# Nanobody design against a thioesterase

The target is a thioesterase from Actinomycetes.

Target sequence: MMNAAMEQTIPPAHKMGIKVVEAGRGHGVASVPIKGNGNHFGVVYAGVQFTVAEMLGGVIALATFDPAKYYPLVKNVDIKFTGMARSDLRAEADLGEDDIARIEAEAAEKGKADFVLDAVVSDEGGQTVSVTHGLYQLRAHGR

Starting nanobody, numbered sequentially: QVQLVESGGGLVQPGRSLRLSCAASGYTISSKRVAWYRQAPGKQRELVASISGNGYTSYADSVKGRFTISRDNGKNTVYLQMNSLKPEDTAVYYCNVPQDQYWGQGTQVTVSS

The predicted pose of the binder on its target:
Amino acid sequence: MMNAAMEQTIPPAHKMGIKVVEAGRGHGVASVPIKGNGNHFGVVYAGVQFTVAEMLGGVIALATFDPAKYYPLVKNVDIKFTGMARSDLRAEADLGEDDIARIEAEAAEKGKADFVLDAVVSDEGGQTVSVTHGLYQLRAHGR
Amino acid sequence: QVQLVESGGGLVQPGRSLRLSCAASGYTISSKRVAWYRQAPGKQRELVASISGNGYTSYADSVKGRFTISRDNGKNTVYLQMNSLKPEDTAVYYCNVPQDQYWGQGTQVTVSS
């Protein structure tokens, strides 16, 4: 479902070959191939790492909150590059149950709620190559 | 100062169990992803298991069904229960918090008859 819609909803992520690997309540995983996204030294471009991590905000929100009632926006994302990205990459992030409850209650009451996601981007050997700290917002439709 | 301290390693016979602990001080790990890595002599460090802030776990294929990662947020500690140990599990085991780039000093596990 999410992967089938990606070409229409996030064309740049689709062009990078990003795939949602897992999507569930408070949890998201996406992958991106190095092919087509790196330089001739075999290092994945920084913007690609940002994209595969940043898009998890939308993935997790759609998997966690009712899309008929709410939609997500990104407000701010910090990224740190901590290793050399020399393979296909995997990004993973999670949102705890206490946070989910607060976010939904606040969005229902006030029409919006901010939330934080920390994503880890790792290479095929499991080594961390970048991390993000993202501030997102869940918004109620029509408010 | 932030410290991650692994403990619980040792010398054990094949088929036995050990439980490793990763205790954090100066830093609260309750909402953080924590991972266990291991490194055998002459080999690359490899991911063994990870646990997310909300309890989602993942494991390397070589340890699935034998190892269990868990957390006790009240003790600010993450555990690795290692059952049915094999000689190939011999390594230094490290805990790691990827988000903030913290590493422990490691604890040696040796599985030998």
């Amino acid at each position: 479902m999410m992967n089938a819609a990606m070409e229409q909803t996030i064309p740049p992520a689709h062009k990078m070959g990003i795939k949602v690997v897992e999507a569930g309540r408070g949890h998201g995983v996406a992958s991106v191939p190095i092919k087509g996204n790196g330089n001739h030294f075999g290092v994945v471009y920084a913007g690609v790492q940002f994209t595969v991590a940043e898009m998890l905000g939308g993935v997790i929100a759609l998997a966690t909150f009712d899309p008929a009632k709410y939609y997500p926006l990104v407000k701010n994302v910090d990224i740190k590059f901590t290793g050399m990205a020399r393979s296909d990459l995997r990004a993973e992030a999670d949102l705890g149950e206490d946070d989910i409850a607060r976010i939904e209650a606040e969005a229902a009451e006030k029409g919006k709620a901010d939330f934080v996601l920390d994503a880890v981007v790792s290479d095929e050997g499991g080594q961390t190559v970048s991390v993000t700290h993202g501030l997102y917002q869940l918004r109620a439709h029509g408010r | 100062q932030v410290q991650l301290v692994e403990s619980g390693g040792g010398l054990v016979q094949p088929g036995r169990s050990l439980r490793l602990s990763c205790a954090a001080s100066g830093y609260t790990i309750s909402s953080k992803r924590v991972a266990w890595y291991r490194q055998a002599p002459g080999k690359q460090r490899e991911l063994v298991a990870s646990i997310s802030g909300n309890g989602y776990t993942s494991y390397a294929d070589s340890v699935k069904g034998r190892f269990t990662i868990s957390r006790d947020n009240g003790k600010n500690t993450v555990y690795l229960q290692m059952n049915s140990l094999k000689p190939e599990d011999t390594a230094v085991y490290y805990c790691n918090v990827p988000q903030d780039q913290y590493w422990g000093q490691g604890t040696q596990v040796t599985v030998s008859s």

All structures and binding outcomes here are computed predictions, not laboratory measurements.

## 1. Position 58

The binder's Ser58, in CDR2, has no steady target contact. Should I worry that histidine in its place might wreck binding?

No, predicted binding stays about the same. His58 only grazes the target's Arg90, probably too lightly to matter. The starting design remains the current lead.

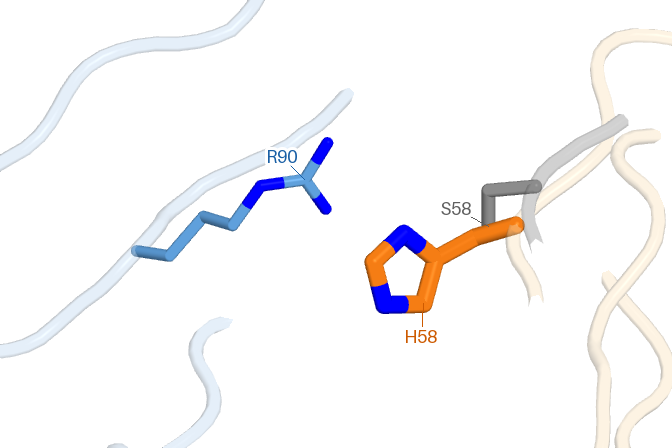
Histidine (orange) in place of Ser58 (gray), with the target's Arg90 (blue). Each close-up shows one of several predicted models, with close polar atoms joined by dashes; the text follows the consensus of the predictions, so the two can differ.

## 2. Position 98

Pro98, in CDR3, rests against the target's Val120 and Thr128. In the model, does glutamine in its place tighten or loosen the complex?

It loosens it greatly. The binder shifts, Gln98 merely brushes the surface, and binder Lys32, Tyr37 and Arg45 lose polar bonds to the target. Proline's rigid, nonpolar ring probably both shapes the loop and suits this patch.

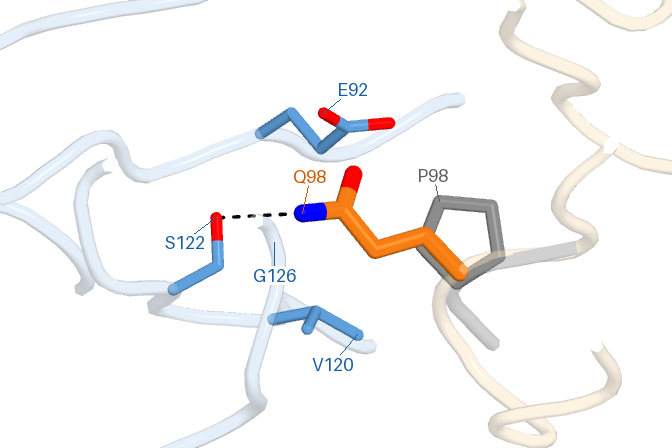
Glutamine in place of Pro98, with the old binder overlaid on the new pose, near target Glu92, Val120, Ser122 and Gly126.

## 3. Positions 56 and 98

CDR2's Tyr56 lies against target His27, and Pro98 against Val120 and Thr128. Would a candidate with aspartate in place of Tyr56 and arginine in place of Pro98 bind more weakly than the current lead, or more strongly?

Far more weakly, the model predicts. No reliable pose emerges. Both changes trade a packed ring for a charge, so either could be responsible.

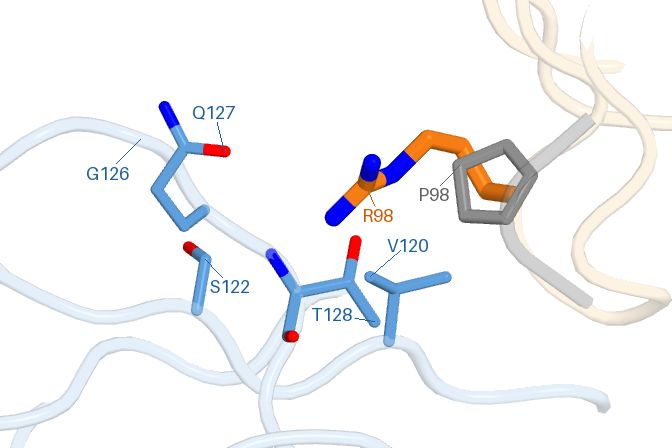
Arginine in place of Pro98, overlaid on the earlier pose near target Val120 and Thr128.

## 4. Position 54

Asn54, in CDR2, touches target Asp94 and hydrogen-bonds to the backbone of Gly26 and Leu95. Does alanine in its place weaken the interaction?

No, the predicted interaction tightens, and this becomes the current lead. Ala54 still touches Asp94 and now bonds to it through its backbone. Binder Ser52 also hydrogen-bonds to Asp94, and Tyr56 settles against it. A smaller side chain may let the loop close around this aspartate.

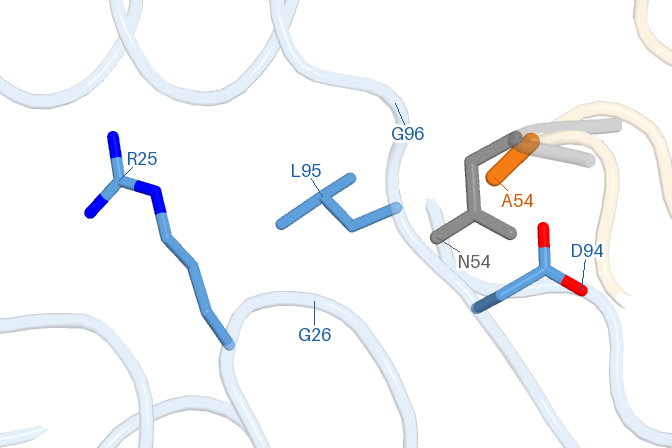
Alanine in place of Asn54, with target Gly26, Asp94 and Leu95.

## 5. Positions 54 and 101

Ala54 holds target Asp94, while CDR3's Gln101 leans on target Thr82. With glutamate in place of Ala54 and valine in place of Gln101, does the candidate bind less well than the current lead?

Yes, far less well in the prediction, with no dependable pose. Glutamate may be repelled by the target's Asp94 and Glu97, though valine's share is unknown.

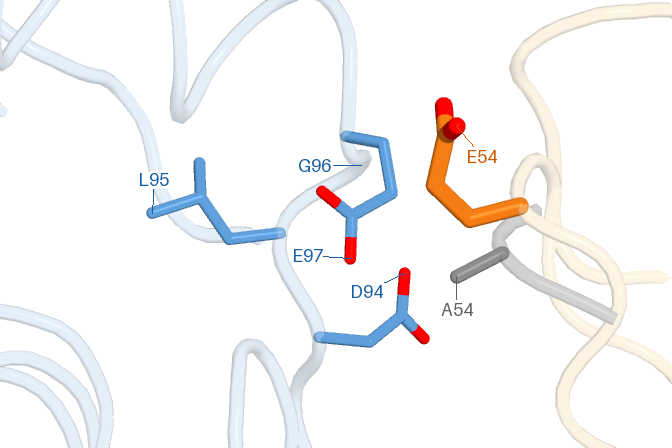
Glutamate in place of Ala54, with target Asp94 and Glu97.

## 6. Positions 52 and 58

In CDR2, Ser52 hydrogen-bonds to target Asp94, and Ser58 has no steady partner. Glycine in place of Ser52, histidine in place of Ser58: good idea or bad for binding?

Good idea: predicted affinity rises, and both changes join the current lead. His58 lies against target Arg90 and hydrogen-bonds to it, Gly52 scarcely reaches Asp94, and Ala54 loses its backbone bond. Histidine alone is neutral in candidate 1, so glycine may supply the gain, or give the loop freedom to position His58.

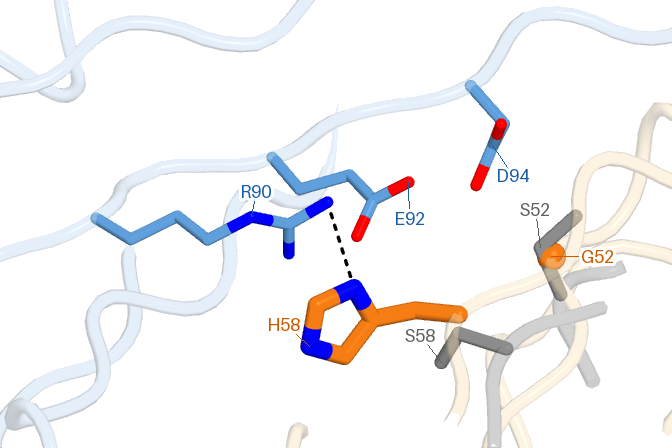
Glycine in place of Ser52 and histidine in place of Ser58, with target Arg90, Glu92 and Asp94.

## 7. Positions 56 and 58

Tyr56 now touches target His27 and bonds to Arg25's backbone, while His58 holds Arg90. Should I worry about tryptophan in place of Tyr56 together with isoleucine in place of His58?

Yes, binding is predicted to worsen sharply. Trp56 sits against target His27 and Asp94, and Ile58 against Glu92, but neither keeps its predecessor's hydrogen bond. Greasier side chains may suit this polar surface poorly, though the two effects cannot be separated.

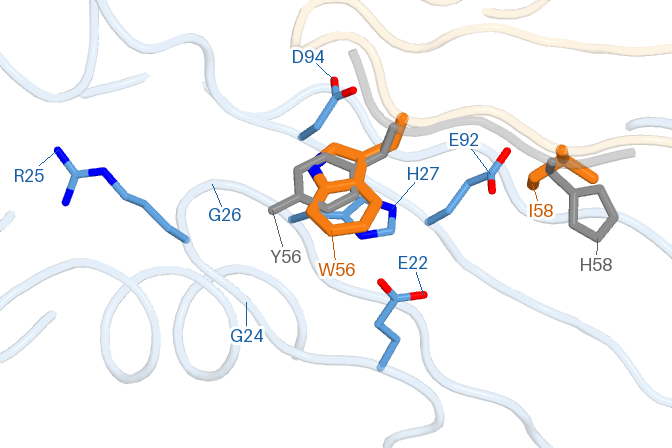
Tryptophan in place of Tyr56 and isoleucine in place of His58, with target Arg25, His27, Glu92 and Asp94.

## 8. Positions 58 and 99

His58 engages target Arg90. CDR3's Gln99 touches target Asp118 and Val131 and bonds to Thr132's backbone. Do tryptophan in place of His58 and lysine in place of Gln99 tighten or loosen the modelled complex?

They loosen it severely, leaving no trustworthy pose. Tryptophan may be too bulky, or lysine may fail to reproduce the fit of glutamine's amide.

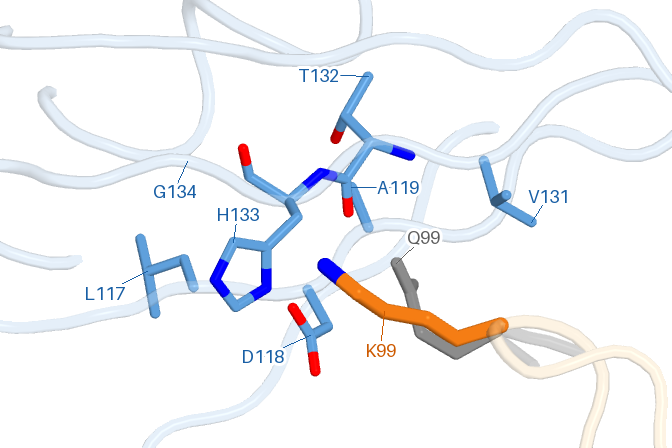
Lysine in place of Gln99, overlaid on the earlier pose near target Asp118, Val131 and Thr132.

## 9. Position 52

Gly52 only skims target Asp94. Would leucine in its place make binding weaker or stronger?

Much weaker, by prediction. Leu52 presses against target Glu92 and Asp94, but binder Arg33 loses its Glu92 packing and Asp94 salt bridge, and His58 its bond to Arg90. The added bulk seems to displace useful neighbours.

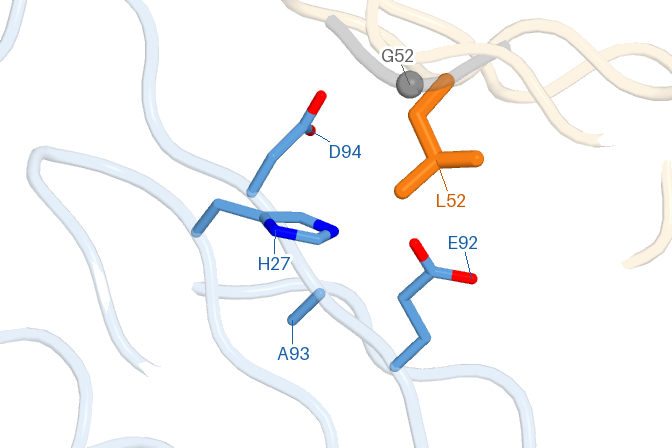
Leucine in place of Gly52, with target Glu92 and Asp94.

## 10. Position 58

His58 touches and hydrogen-bonds to target Arg90. Does tyrosine in its place weaken the interaction?

No, the computed interaction is essentially unaffected. Tyr58 hardly meets Arg90, suggesting that the hydrogen bond is dispensable. The current lead keeps histidine.

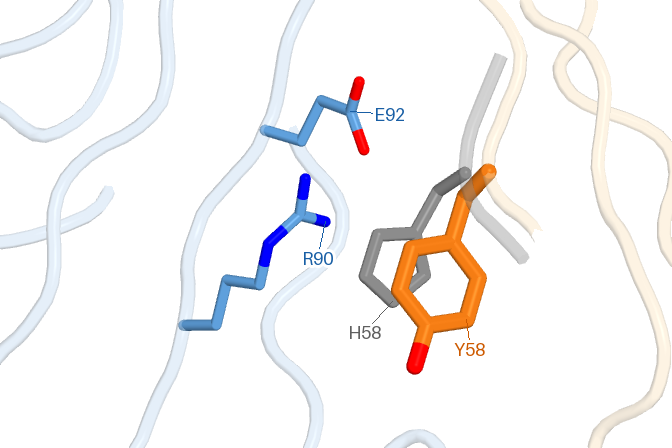
Tyrosine in place of His58, with target Arg90 and Glu92.

## 11. Position 54

Ala54 rests on target Asp94. With glycine in its place, does the candidate bind less well than the current lead?

No, it is predicted to bind better and becomes the current lead. The backbones of binder Gly53, Gly54, Gly55 and Tyr56 all gain hydrogen bonds to Asp94, although Arg33 loses its salt bridge there. Glycine's flexibility probably lets the loop turn its backbone NH groups toward the carboxylate.

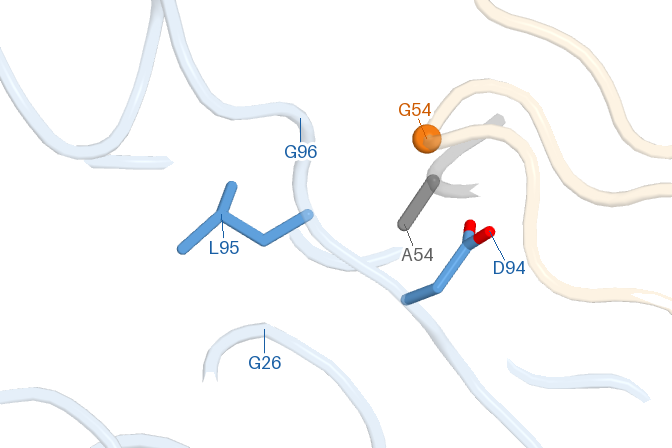
Glycine in place of Ala54, with target Gly26, Asp94 and Leu95.

## 12. Position 52

Gly52 sits just within reach of target Asp94. Aspartate in its place: good idea or bad?

Bad idea: predicted binding drops steeply, and no convincing pose remains. A likely cause is crowding and charge repulsion beside Asp94.

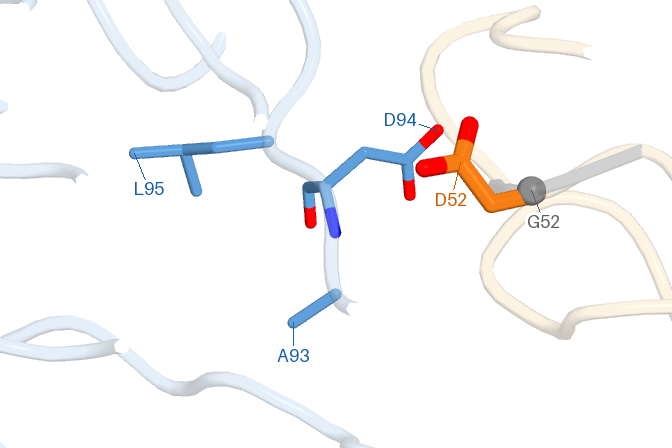
Aspartate in place of Gly52, overlaid on the earlier pose near target Ala93, Asp94 and Leu95.

## 13. Position 33

Arg33, in CDR1, lies along target Glu92 and forms a salt bridge with it. Should I fear that histidine in its place will ruin binding?

No, it seems to leave predicted binding alone. His33 hydrogen-bonds to Glu92 and also touches target Val120. Binder Tyr56 and Gln99 gain contacts, while Lys32 loses its salt bridge to target Asp118. These shifts plausibly cancel, and the current lead keeps arginine.

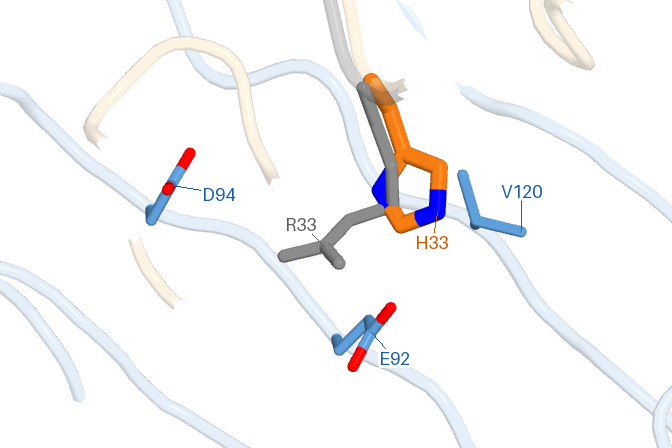
Histidine in place of Arg33, with target Glu92, Asp94 and Val120.

## 14. Position 55

Gly55, in CDR2, bonds to target Asp94 through its backbone. Does asparagine in its place tighten or loosen the complex?

Neither; the modelled complex is about as tight. Asn55 keeps that bond, which needs no side chain, though binder Pro98 loses touch with target Thr128. Glycine stays.

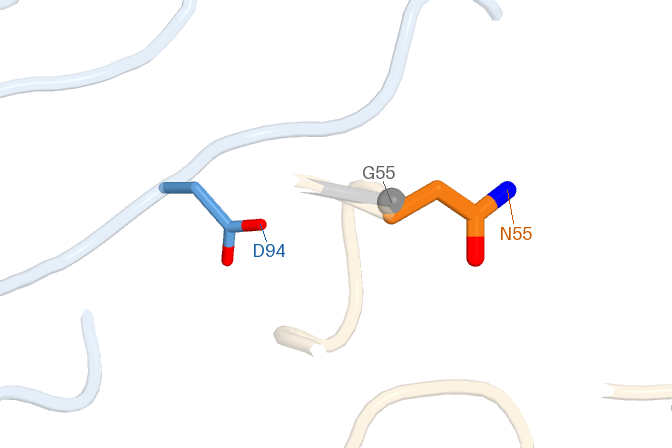
Asparagine in place of Gly55, with target Asp94.

## 15. Positions 54 and 56

Gly54 and Tyr56 both make backbone bonds to target Asp94. Tyr56 also lies against the target's His27 and Asp94 and hydrogen-bonds to Glu22. Would aspartate in place of Gly54 plus phenylalanine in place of Tyr56 give weaker or stronger binding?

Far weaker binding is expected, and the pose is unresolved. Asp54 would bring negative charge beside Asp94, while phenylalanine lacks the hydroxyl for Glu22. Either may contribute.

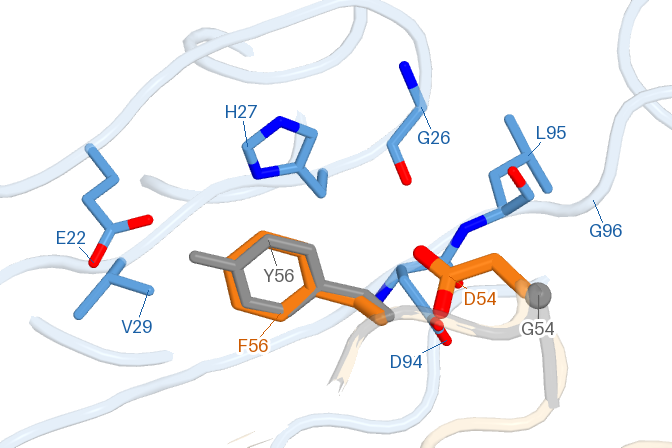
Aspartate in place of Gly54 and phenylalanine in place of Tyr56, overlaid on the earlier pose near target Glu22, His27 and Asp94.

## 16. Position 54

Gly54 offers its backbone to target Asp94. Does lysine in its place weaken the interaction?

Yes, the predicted interaction weakens greatly. Lys54 forms a salt bridge with target Glu97 but also presses against Gly26 and the like-charged Arg25. Binder Gly55 and Tyr56 lose their backbone bonds to Asp94. The new ion pair apparently cannot repay the repulsion and the disturbed loop.

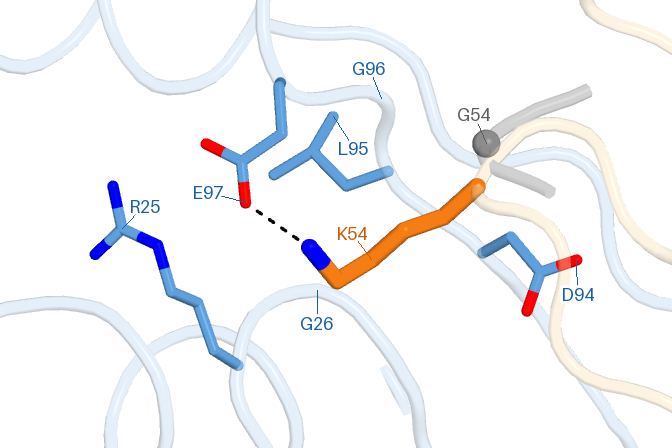
Lysine in place of Gly54, with target Arg25, Gly26, Asp94 and Glu97.

## 17. Positions 31 and 52

CDR1's Ser31 brushes target Asp118, as Gly52 does Asp94. With threonine in place of Ser31 and serine in place of Gly52, does the candidate bind less well than the current lead?

Yes, much less well in the model. Thr31 finds no steady contact. Ser52 hydrogen-bonds to Asp94, but binder Gly53 and Gly55 lose their backbone bonds to it. Serine may compete with the backbone, though threonine could also matter.

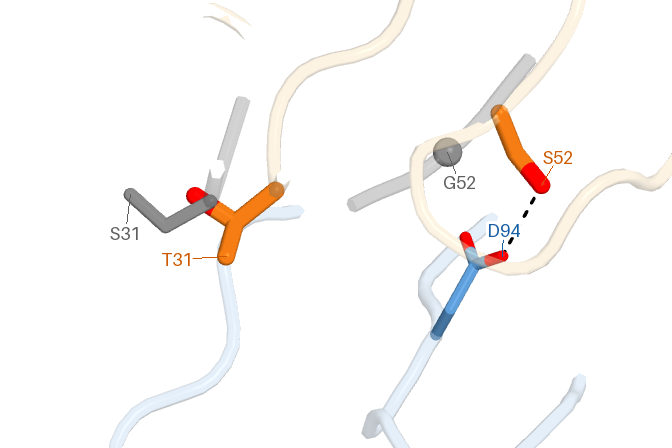
Threonine in place of Ser31 and serine in place of Gly52, with target Asp94.

## What does this target want from a binder?

The best design is candidate 11, predicted to bind far better than the start. It carries glycine in place of both Ser52 and Asn54, and histidine in place of Ser58.

Final sequence: QVQLVESGGGLVQPGRSLRLSCAASGYTISSKRVAWYRQAPGKQRELVASIGGGGYTHYADSVKGRFTISRDNGKNTVYLQMNSLKPEDTAVYYCNVPQDQYWGQGTQVTVSS

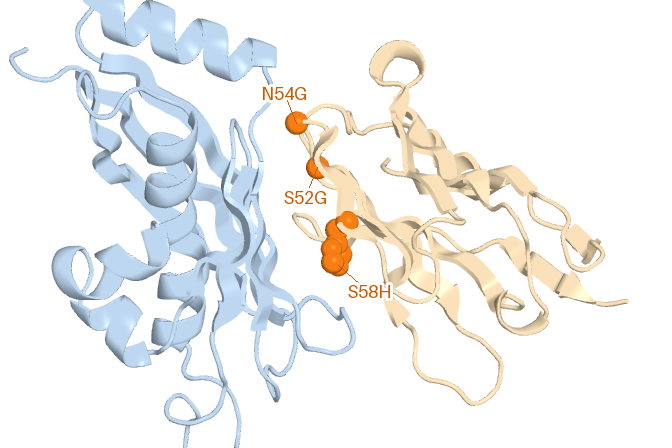
The final complex, with the target pale blue, the binder pale orange and the changed side chains as orange spheres.

The predictions favor a glycine-rich CDR2 whose backbone, from 53 to 56, cradles target Asp94. Glycine is preferred at 52 and 54, while 55 tolerates asparagine. Tyr56 offers a ring to target His27 and a hydroxyl to Glu22, though it is never changed alone. Histidine or tyrosine serves at 58, near target Arg90, and arginine or histidine at 33, facing target Glu92.

In CDR3, the predictions favor Pro98 against target Val120 and Thr128 and, less certainly, Gln99 against Asp118, Val131 and Thr132. Binder Gln101 meets target Thr82, Lys32 pairs with Asp118, and framework Tyr37, Arg45 and Leu47 hold the target's Gly126–Gln127 loop.

They argue against bulk or negative charge at 52, lysine and probably acids at 54, and giving up Pro98. A new side-chain contact appears to be a poor trade if it costs the backbone's grip on Asp94.